The target was a RidA family protein from Alphaproteobacteria.

Target sequence: MPGGGGLLWAVAVSPDRTQDIRIQTLGALGVIDTYLKDAGLDRTRIVKAEIVVTDHDNKPAFDEAWASWMPAGYGPVRSFVQSVMPDGDMIEIIITAALPAGARDTSQASG

Starting design, an 82-residue minibinder: MKYVVEIELDESYFTEESAKEFVERLKEAVNNPIEFEYDKEKGSYIVRVYVDSEEDVERVEEAIVEVASGGFQVDYEARPLR

Modelled complex:
Amino acid sequence: MPGGGGLLWAVAVSPDRTQDIRIQTLGALGVIDTYLKDAGLDRTRIVKAEIVVTDHDNKPAFDEAWASWMPAGYGPVRSFVQSVMPDGDMIEIIITAALPAGARDTSQASG
Amino acid sequence: MKYVVEIELDESYFTEESAKEFVERLKEAVNNPIEFEYDKEKGSYIVRVYVDSEEDVERVEEAIVEVASGGFQVDYEARPLR
Repeated sequence: MPGGGGLLWAVAVSPDRTQDIRIQTLGALGVIDTYLKDAGLDRTRIVKAEIVVTDHDNKPAFDEAWASWMPAGYGPVRSFVQSVMPDGDMIEIIITAALPAGARDTSQASG
Repeated sequence: MKYVVEIELDESYFTEESAKEFVERLKEAVNNPIEFEYDKEKGSYIVRVYVDSEEDVERVEEAIVEVASGGFQVDYEARPLR
């Protein structure tokens, strides 16, 4: 398909930070779904995800939730960083998605 | 070298041949030292890029995204060397 598109950038954390890593991951992914929908995109347009976790040992649980969410045969480059986050926050997901040509940048952040 | 960027190419998505192709394309994009091996415990091919500065880490990260574009899921992590 000819033409260039821009990039959508979005940052998500779970709305409920009292839950375990699996639930917080699904929550953050749900927020990302909302941002993608608002931009006329879906999760298959994600080209990069930066994953910030408070405990790298949670990666297998994160991977399980991600795999249930991302369609088979798709997947971005994913970087992982362990960091300190406040108030029970276990995960933050930063995505970059490819916009179709002519689309407006609706980049968003939660947190 | 002050940093390593460790890339994981899961064998569910990559064969030895396609992992080597990834490495060759990465070598065209960066001139850093690169090591390549298979990790049986992880079931993955591991690519390590050795980097002198944080600015170069960012350049390597951009190269990974470009080489992996339109392909399968690729994981990486940048770490300081001890």

Every structure and effect on binding below is a computed prediction, presumably a reasonable guess, and none was measured.

## Design 1: Val4→Arg, Lys20→Arg, Glu55→Arg, Glu77→Met

In the predictions, this variant looked like neither a better nor a worse binder than the start, which remained the working design. The mutations added positive charge across the binder's first strand and both helices, and removed an acid from its fourth strand. Neither sequence could be placed reliably on the target, so there were no contacts to compare.

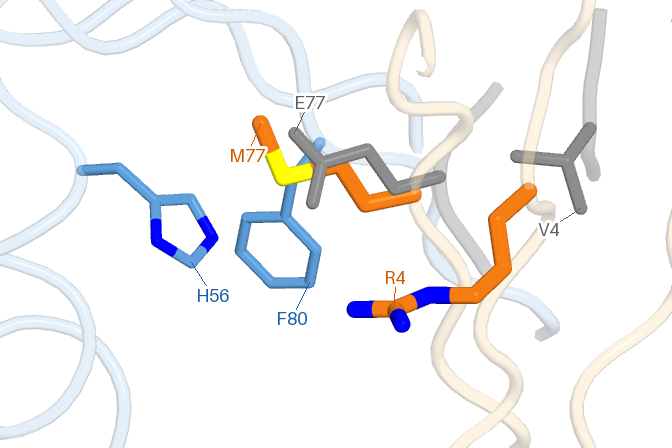
Glu77→Met and Val4→Arg with target His56 and Phe80; old side chains are gray, new ones orange and target residues blue. Only one of the repeated predictions is pictured each time, with dashes for its possible hydrogen bonds; the text goes by what most predictions agree on, which may be fewer bonds.

## Design 2: Ser12→Thr, Val51→Ala

Compared with the working design, this variant's predicted binding was judged equivalent, and neither mutation was kept. Unlike the start, it could be placed on the target, but neither Thr12, in a binder loop, nor Ala51, in the third strand, made a consistent contact.

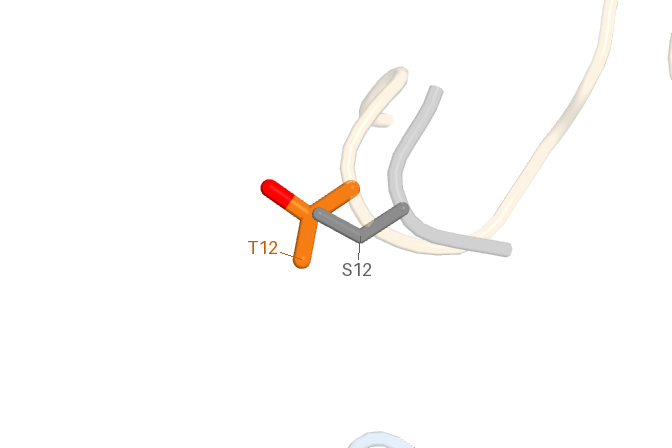
Ser12→Thr, with no target residue near enough to show.

## Design 3: Met1→Pro, Tyr13→His

Carrying these mutations, the binder was predicted to be stronger, and it became the working design. It now had a defined position on the target, which the start had lacked. Yet neither its N-terminal Pro1 nor its loop residue His13 touched the target consistently, so their contacts did not explain the gain.

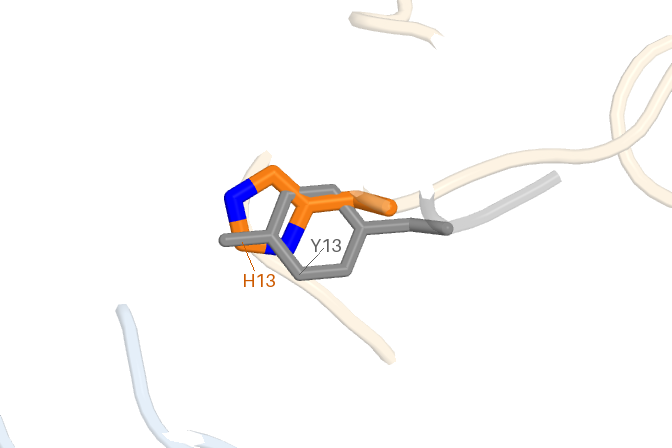
Tyr13→His, with no target residue close enough to draw.

## Design 4: Glu8→Lys, Val74→Pro

This variant was expected to come out far behind the working design if tested, and it was dropped. Binder Val74, in the fourth strand, had made a backbone hydrogen bond with the backbone of target Arg78, while Glu8, in the first strand, had grazed target Lys59. Afterwards, no reliable binding mode remained.

Proline has no amide hydrogen and fits poorly in a paired strand, and a lysine at position 8 could repel target Lys59. Either might have been responsible.

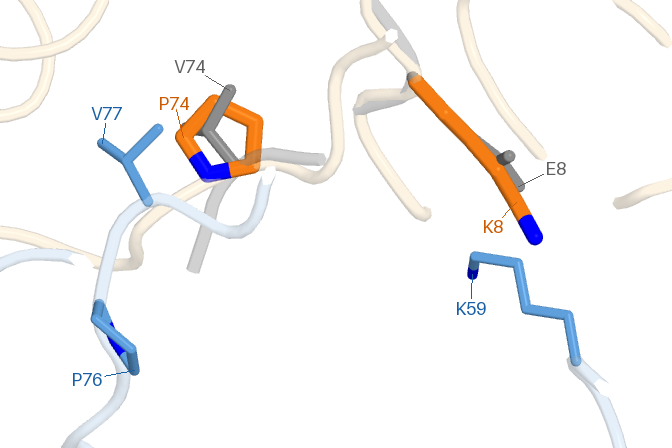
Val74→Pro and Glu8→Lys laid onto the earlier design's pose, with target Lys59, Pro76 and Val77.

## Design 5: Lys20→Arg, Val65→Phe

Against the target, these mutations made for essentially unchanged predicted binding, so the working design stayed. Binder position 20 made no lasting contact with either side chain. In the second helix, Val65 had rested against target Val77, and the larger Phe65 reached target Lys48 as well. However, binder Ile64 lost its packing against target Val77, and binder Tyr76 its hydrogen bond to target Lys48. The gain and losses may have cancelled.

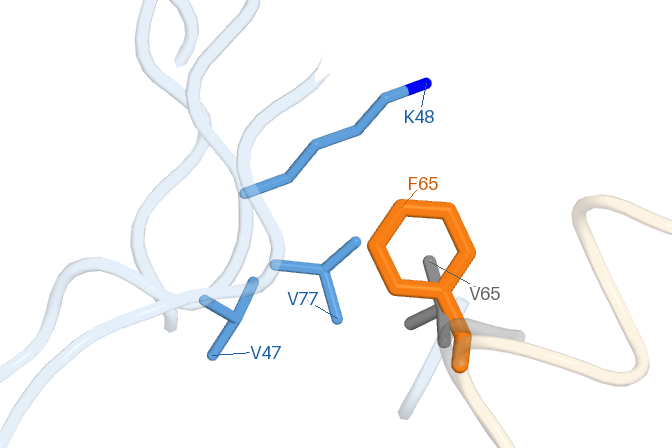
Val65→Phe with target Val47, Lys48 and Val77.

## Design 6: Asp10→Lys, Val65→Leu

This variant was predicted to bind more strongly, and both mutations were carried forward. Binder Asp10, in the first strand, had lacked a regular partner. Lys10 formed a salt bridge with target Asp63, although it also lay near the like charges of target Lys59 and Arg78. Binder Leu65 extended the valine's packing from target Val77 to Lys48.

Elsewhere, binder Glu8 gained a salt bridge with target Lys59 and binder His13 a hydrogen bond to the backbone of target Tyr74, while binder Tyr76 lost its bond to target Lys48. Charge pairing and broader packing were both plausible causes, but they arrived together.

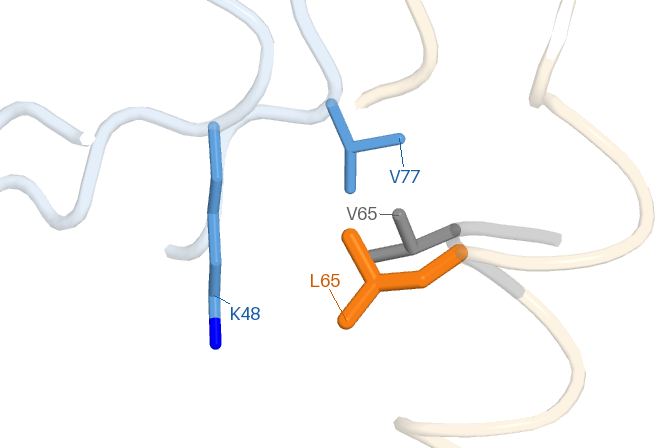
Val65→Leu with target Lys48 and Val77.

## Design 7: Lys10→Ile, His13→Tyr, Val74→Leu, Tyr76→Leu

As modelled, this variant looked like a far worse binder and was discarded. It had no dependable placement on the target. All four binder positions had been engaged: Lys10 with target Asp63, His13 with target Tyr74, and Val74 and Tyr76 through backbone hydrogen bonds spanning target Pro76, Arg78 and Phe80.

Isoleucine could not keep the salt bridge. Leucine can make the same backbone bonds, but it favors strands less than valine or tyrosine does, which may have loosened the pairing.

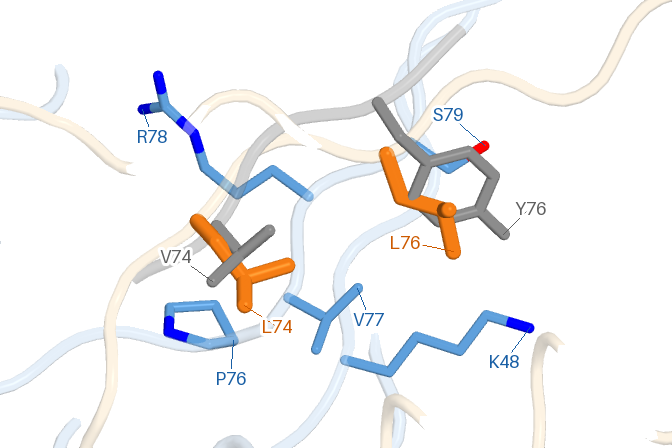
Tyr76→Leu and Val74→Leu with target Lys48, Pro76, Val77, Arg78 and Ser79.

## Design 8: Gly71→Ile, Glu77→Asp

Set against the working design, this variant's computed binding was judged much worse, and it was not kept. Binder Gly71 had brushed target Gly73 and Gly75, and binder Glu77 had hydrogen-bonded to target His56. The variant no longer docked convincingly. A branched isoleucine may have strained or crowded the loop, or the shorter aspartate may have fallen short of the histidine.

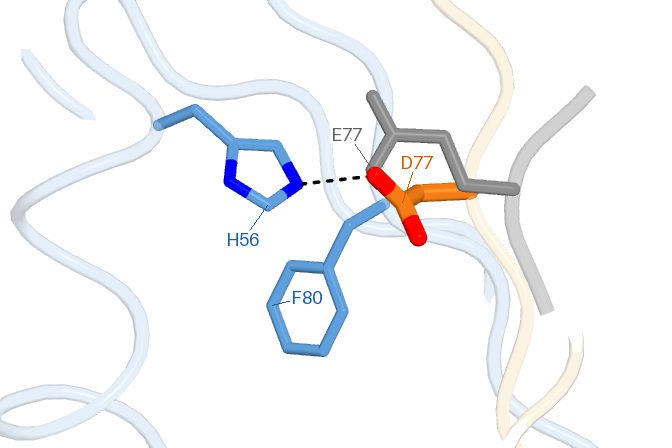
Glu77→Asp with target His56 and Phe80.

## Design 9: Gly70→Pro, Glu77→Met

With these mutations, the binder was expected to be stronger, and it took over as the working design. Binder Met77 traded the glutamate's hydrogen bond for packing against target His56 and Phe80, and binder Asp75 gained packing against target Lys59. A flexible, nonpolar methionine suits a pair of aromatic rings.

Binder position 70 had no persistent contact before or after, though proline may have helped by stiffening the loop. Glu77→Met had brought no gain among the mutations of Design 1, so its value may have depended on a binder that was already seated.

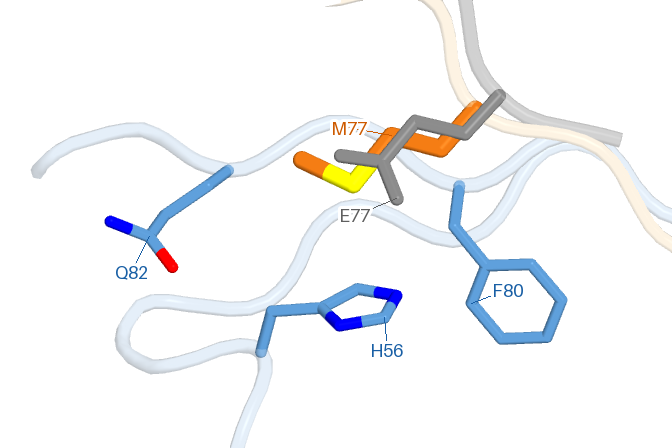
Glu77→Met with target His56, Phe80 and Gln82.

## Design 10: Val51→Ala, Phe72→Arg

The prediction put this variant ahead of the working design, and both mutations were kept. Binder Phe72, in the loop before the fourth strand, had only skimmed target Gly75 and Pro76. Arg72 made a backbone-to-backbone hydrogen bond with target Gly75, while binder His13 lost its bond to target Tyr74.

A polar residue may have suited this lightly contacting position better than an aromatic one. Binder Ala51 again made no regular contact, but an effect through the fold could not be excluded.

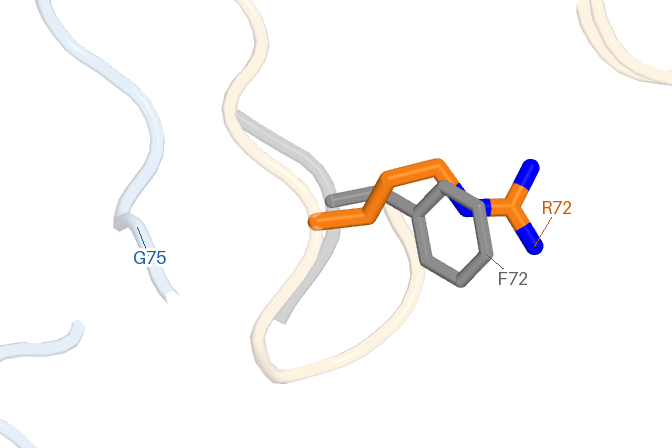
Phe72→Arg with target Gly75.

## Design 11: Phe14→His, Lys20→Arg, Glu21→Arg, Arg48→Tyr

These mutations made for a better predicted binder, which became the working design. They lay in a loop (14), the first helix (20 and 21) and the third strand (48), and none held a target contact before or after.

Binder His13 regained its hydrogen bond to the backbone of target Tyr74 but stopped packing against target Gly73. Binder Gly71 and Arg72 lost their backbone bonds to target Gly75, which were apparently dispensable. Changing position 14 may have repositioned its neighbor, but the contacts gave no clear explanation.

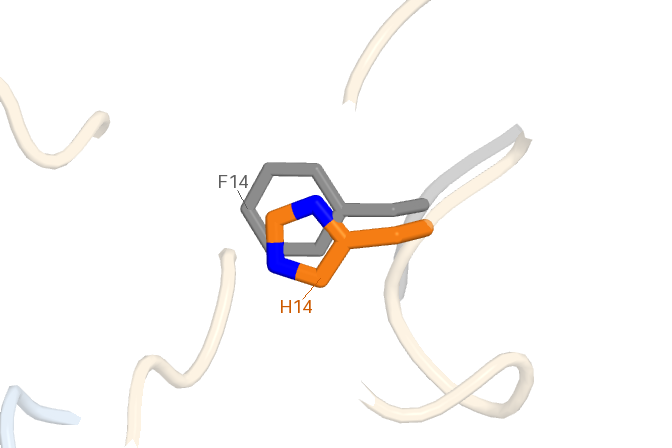
Phe14→His, with no target residue within drawing range.

## Design 12: Leu65→Thr, Asp75→Gln

This variant was predicted to bind far less strongly and was set aside. Binder Asp75, in the fourth strand, had formed salt bridges with target Lys59 and Arg78 and packed against both and against Phe80, despite the nearby negative charge of target Asp63. Neutral glutamine could not replace those bridges, and threonine offered less nonpolar surface than leucine to target Lys48 and Val77. Either loss might explain why the variant had no settled position.

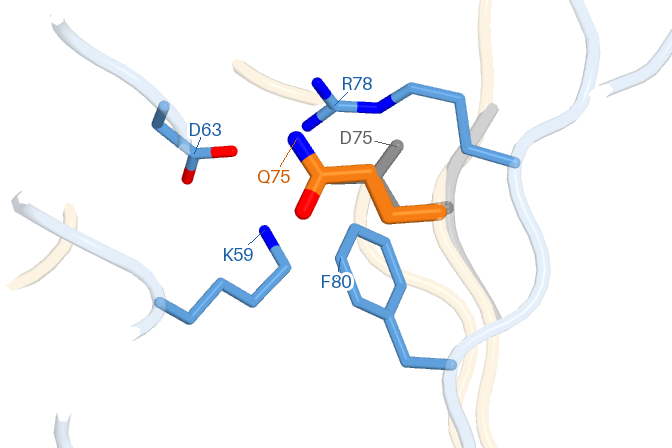
Asp75→Gln laid onto the earlier design's pose, with target Lys59, Asp63, Arg78 and Phe80.

## Design 13: Leu65→Val, Gln73→Asn

In the model, this variant looked like a much worse binder, and the working design stood. It still docked, with each side chain one carbon shorter. Binder Val65 touched target Val77 but no longer Lys48. In the binder loop, Gln73 had hydrogen-bonded to target Trp66 and packed against target Gly75 and Arg78. Asn73 lost Trp66 and Arg78, bonding instead to the backbone of target Tyr74 and Gly75.

Binder His13 and Val74 also lost their hydrogen bonds to target Tyr74 and Pro76, respectively. New packing of binder Ala68 against target Val77 and binder Tyr76 against target Arg78 did not compensate. Reach seemed to matter at one or both positions.

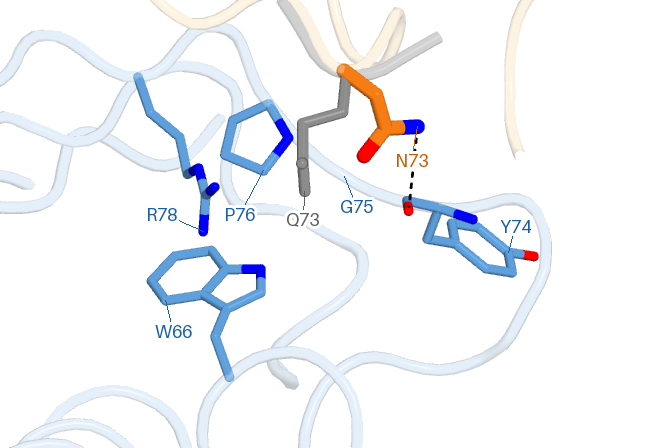
Gln73→Asn with target Trp66, Tyr74, Gly75, Pro76 and Arg78.

## Design 14: Leu65→Asp, Tyr76→Trp

Next to the working design, this variant's predicted binding was judged far worse, and it was rejected. Binder Asp65 and Glu61 both gained salt bridges with target Lys48, but the leucine's packing was gone. Binder Trp76 kept the backbone bonds to target Arg78 and Phe80 and the contact with Ser79, while losing the tyrosine's contact with Val77.

Both mutated positions had therefore let go of target Val77, suggesting that extra salt bridges were a poor substitute for covering this hydrophobic residue.

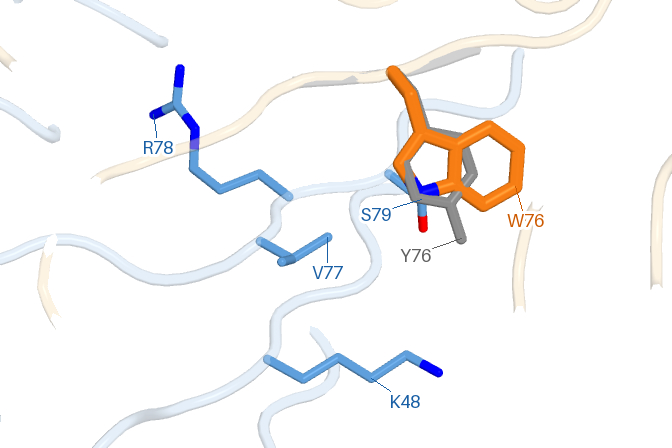
Tyr76→Trp with target Lys48, Val77, Arg78 and Ser79.

## Design 15: Leu65→Tyr, Arg72→Ser, Gln73→Leu, Tyr76→Trp

Carrying this set, the binder was expected to be much weaker, and nothing was carried forward. No trustworthy complex emerged. Binder Leu73 could not make the glutamine's side-chain hydrogen bond to target Trp66, and enlarging both 65 and 76 may have crowded target Val77. Binder Arg72 had made only slight contact with target Gly75. The four effects could not be separated.

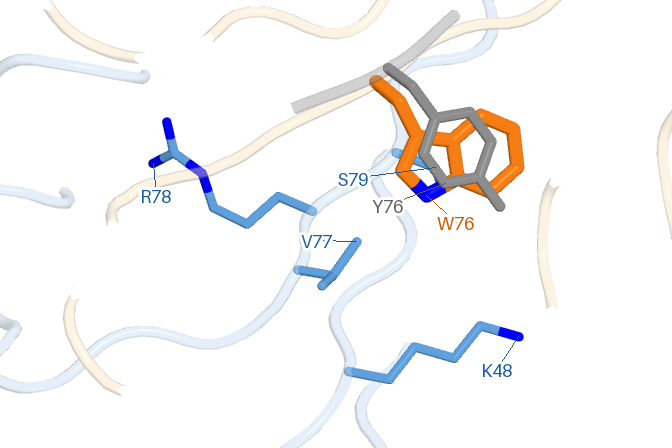
Tyr76→Trp in this variant, with target Lys48, Val77, Arg78 and Ser79.

## Design 16: Arg72→Thr, Asp75→Trp

This variant was forecast to finish far behind the working design and was dropped. It too could not be placed with confidence. Binder Arg72 had little contact to lose, whereas tryptophan at 75 put a bulky neutral ring where aspartate had bridged target Lys59 and Arg78. Together with Design 12, this pointed to a need for the acid, although neither design changed it alone.

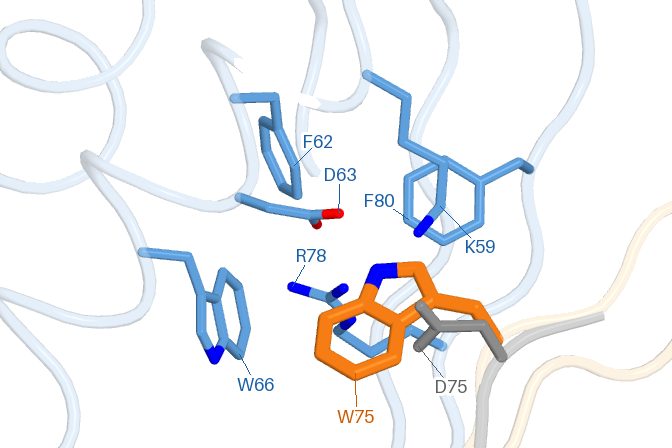
Asp75→Trp laid onto the earlier design's pose, with target Lys59, Phe62, Asp63, Trp66, Arg78 and Phe80.

## Design 17: Arg21→Glu, Asn32→Ser, Gly43→Glu, Leu65→Phe

These mutations left predicted binding about unchanged and were not adopted. Binder positions 21 (first helix), 32 (a loop) and 43 (third strand) had no stable target contacts in either form. Phe65 lay against target Lys48 and Val77 just as leucine had, suggesting that this patch accepted either hydrophobic side chain.

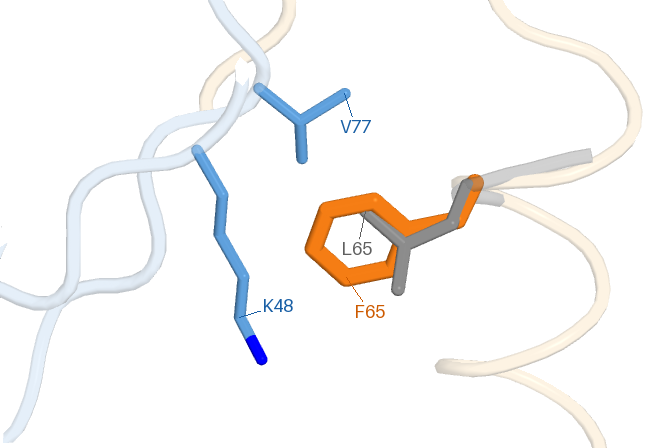
Leu65→Phe with target Lys48 and Val77.

## What the predictions favored

The best overall was Design 11, with a confidently modelled interface and far better predicted binding than the start. It combined the mutations of Designs 3, 6, 9, 10 and 11.

Final sequence: PKYVVEIELKESHHTEESARRFVERLKEAVNNPIEFEYDKEKGSYIVYVYADSEEDVERVEEAILEVASPGRQVDYMARPLR

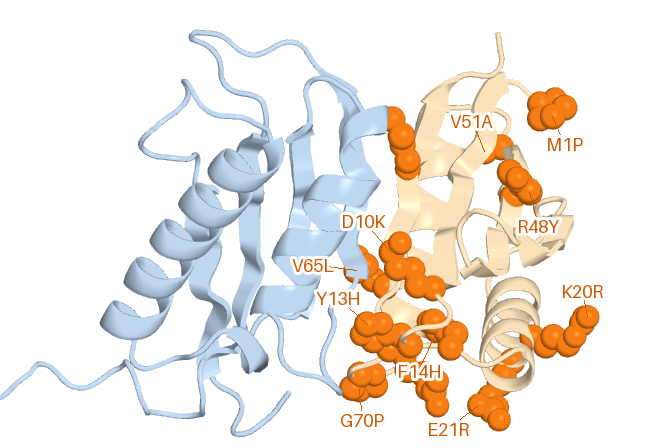
The whole final complex, with the target pale blue, the binder pale orange and side chains that differ from the start as orange spheres.

The predictions favored a binder strand paired with the target's, with binder Val74 and Tyr76 making backbone hydrogen bonds along target Pro76, Arg78 and Phe80. Because mutations always came in groups, the side-chain preferences were inferences. They included a small acid at binder position 75 for target Lys59 and Arg78, methionine at 77 for target His56 and Phe80, and glutamine at 73 to reach target Trp66. Target Val77 was best covered by binder Tyr76 together with leucine or phenylalanine at 65. Around this core, binder Glu8 and Lys10 paired with target Lys59 and Asp63, and binder His13 bonded to the backbone of target Tyr74.

The predictions disfavored binders with proline or leucine at 74, leucine or tryptophan at 76, a neutral residue at 75, a bulky one at 71, shortened side chains at 73 or 77, or a small or polar residue at 65, even one that gained a salt bridge.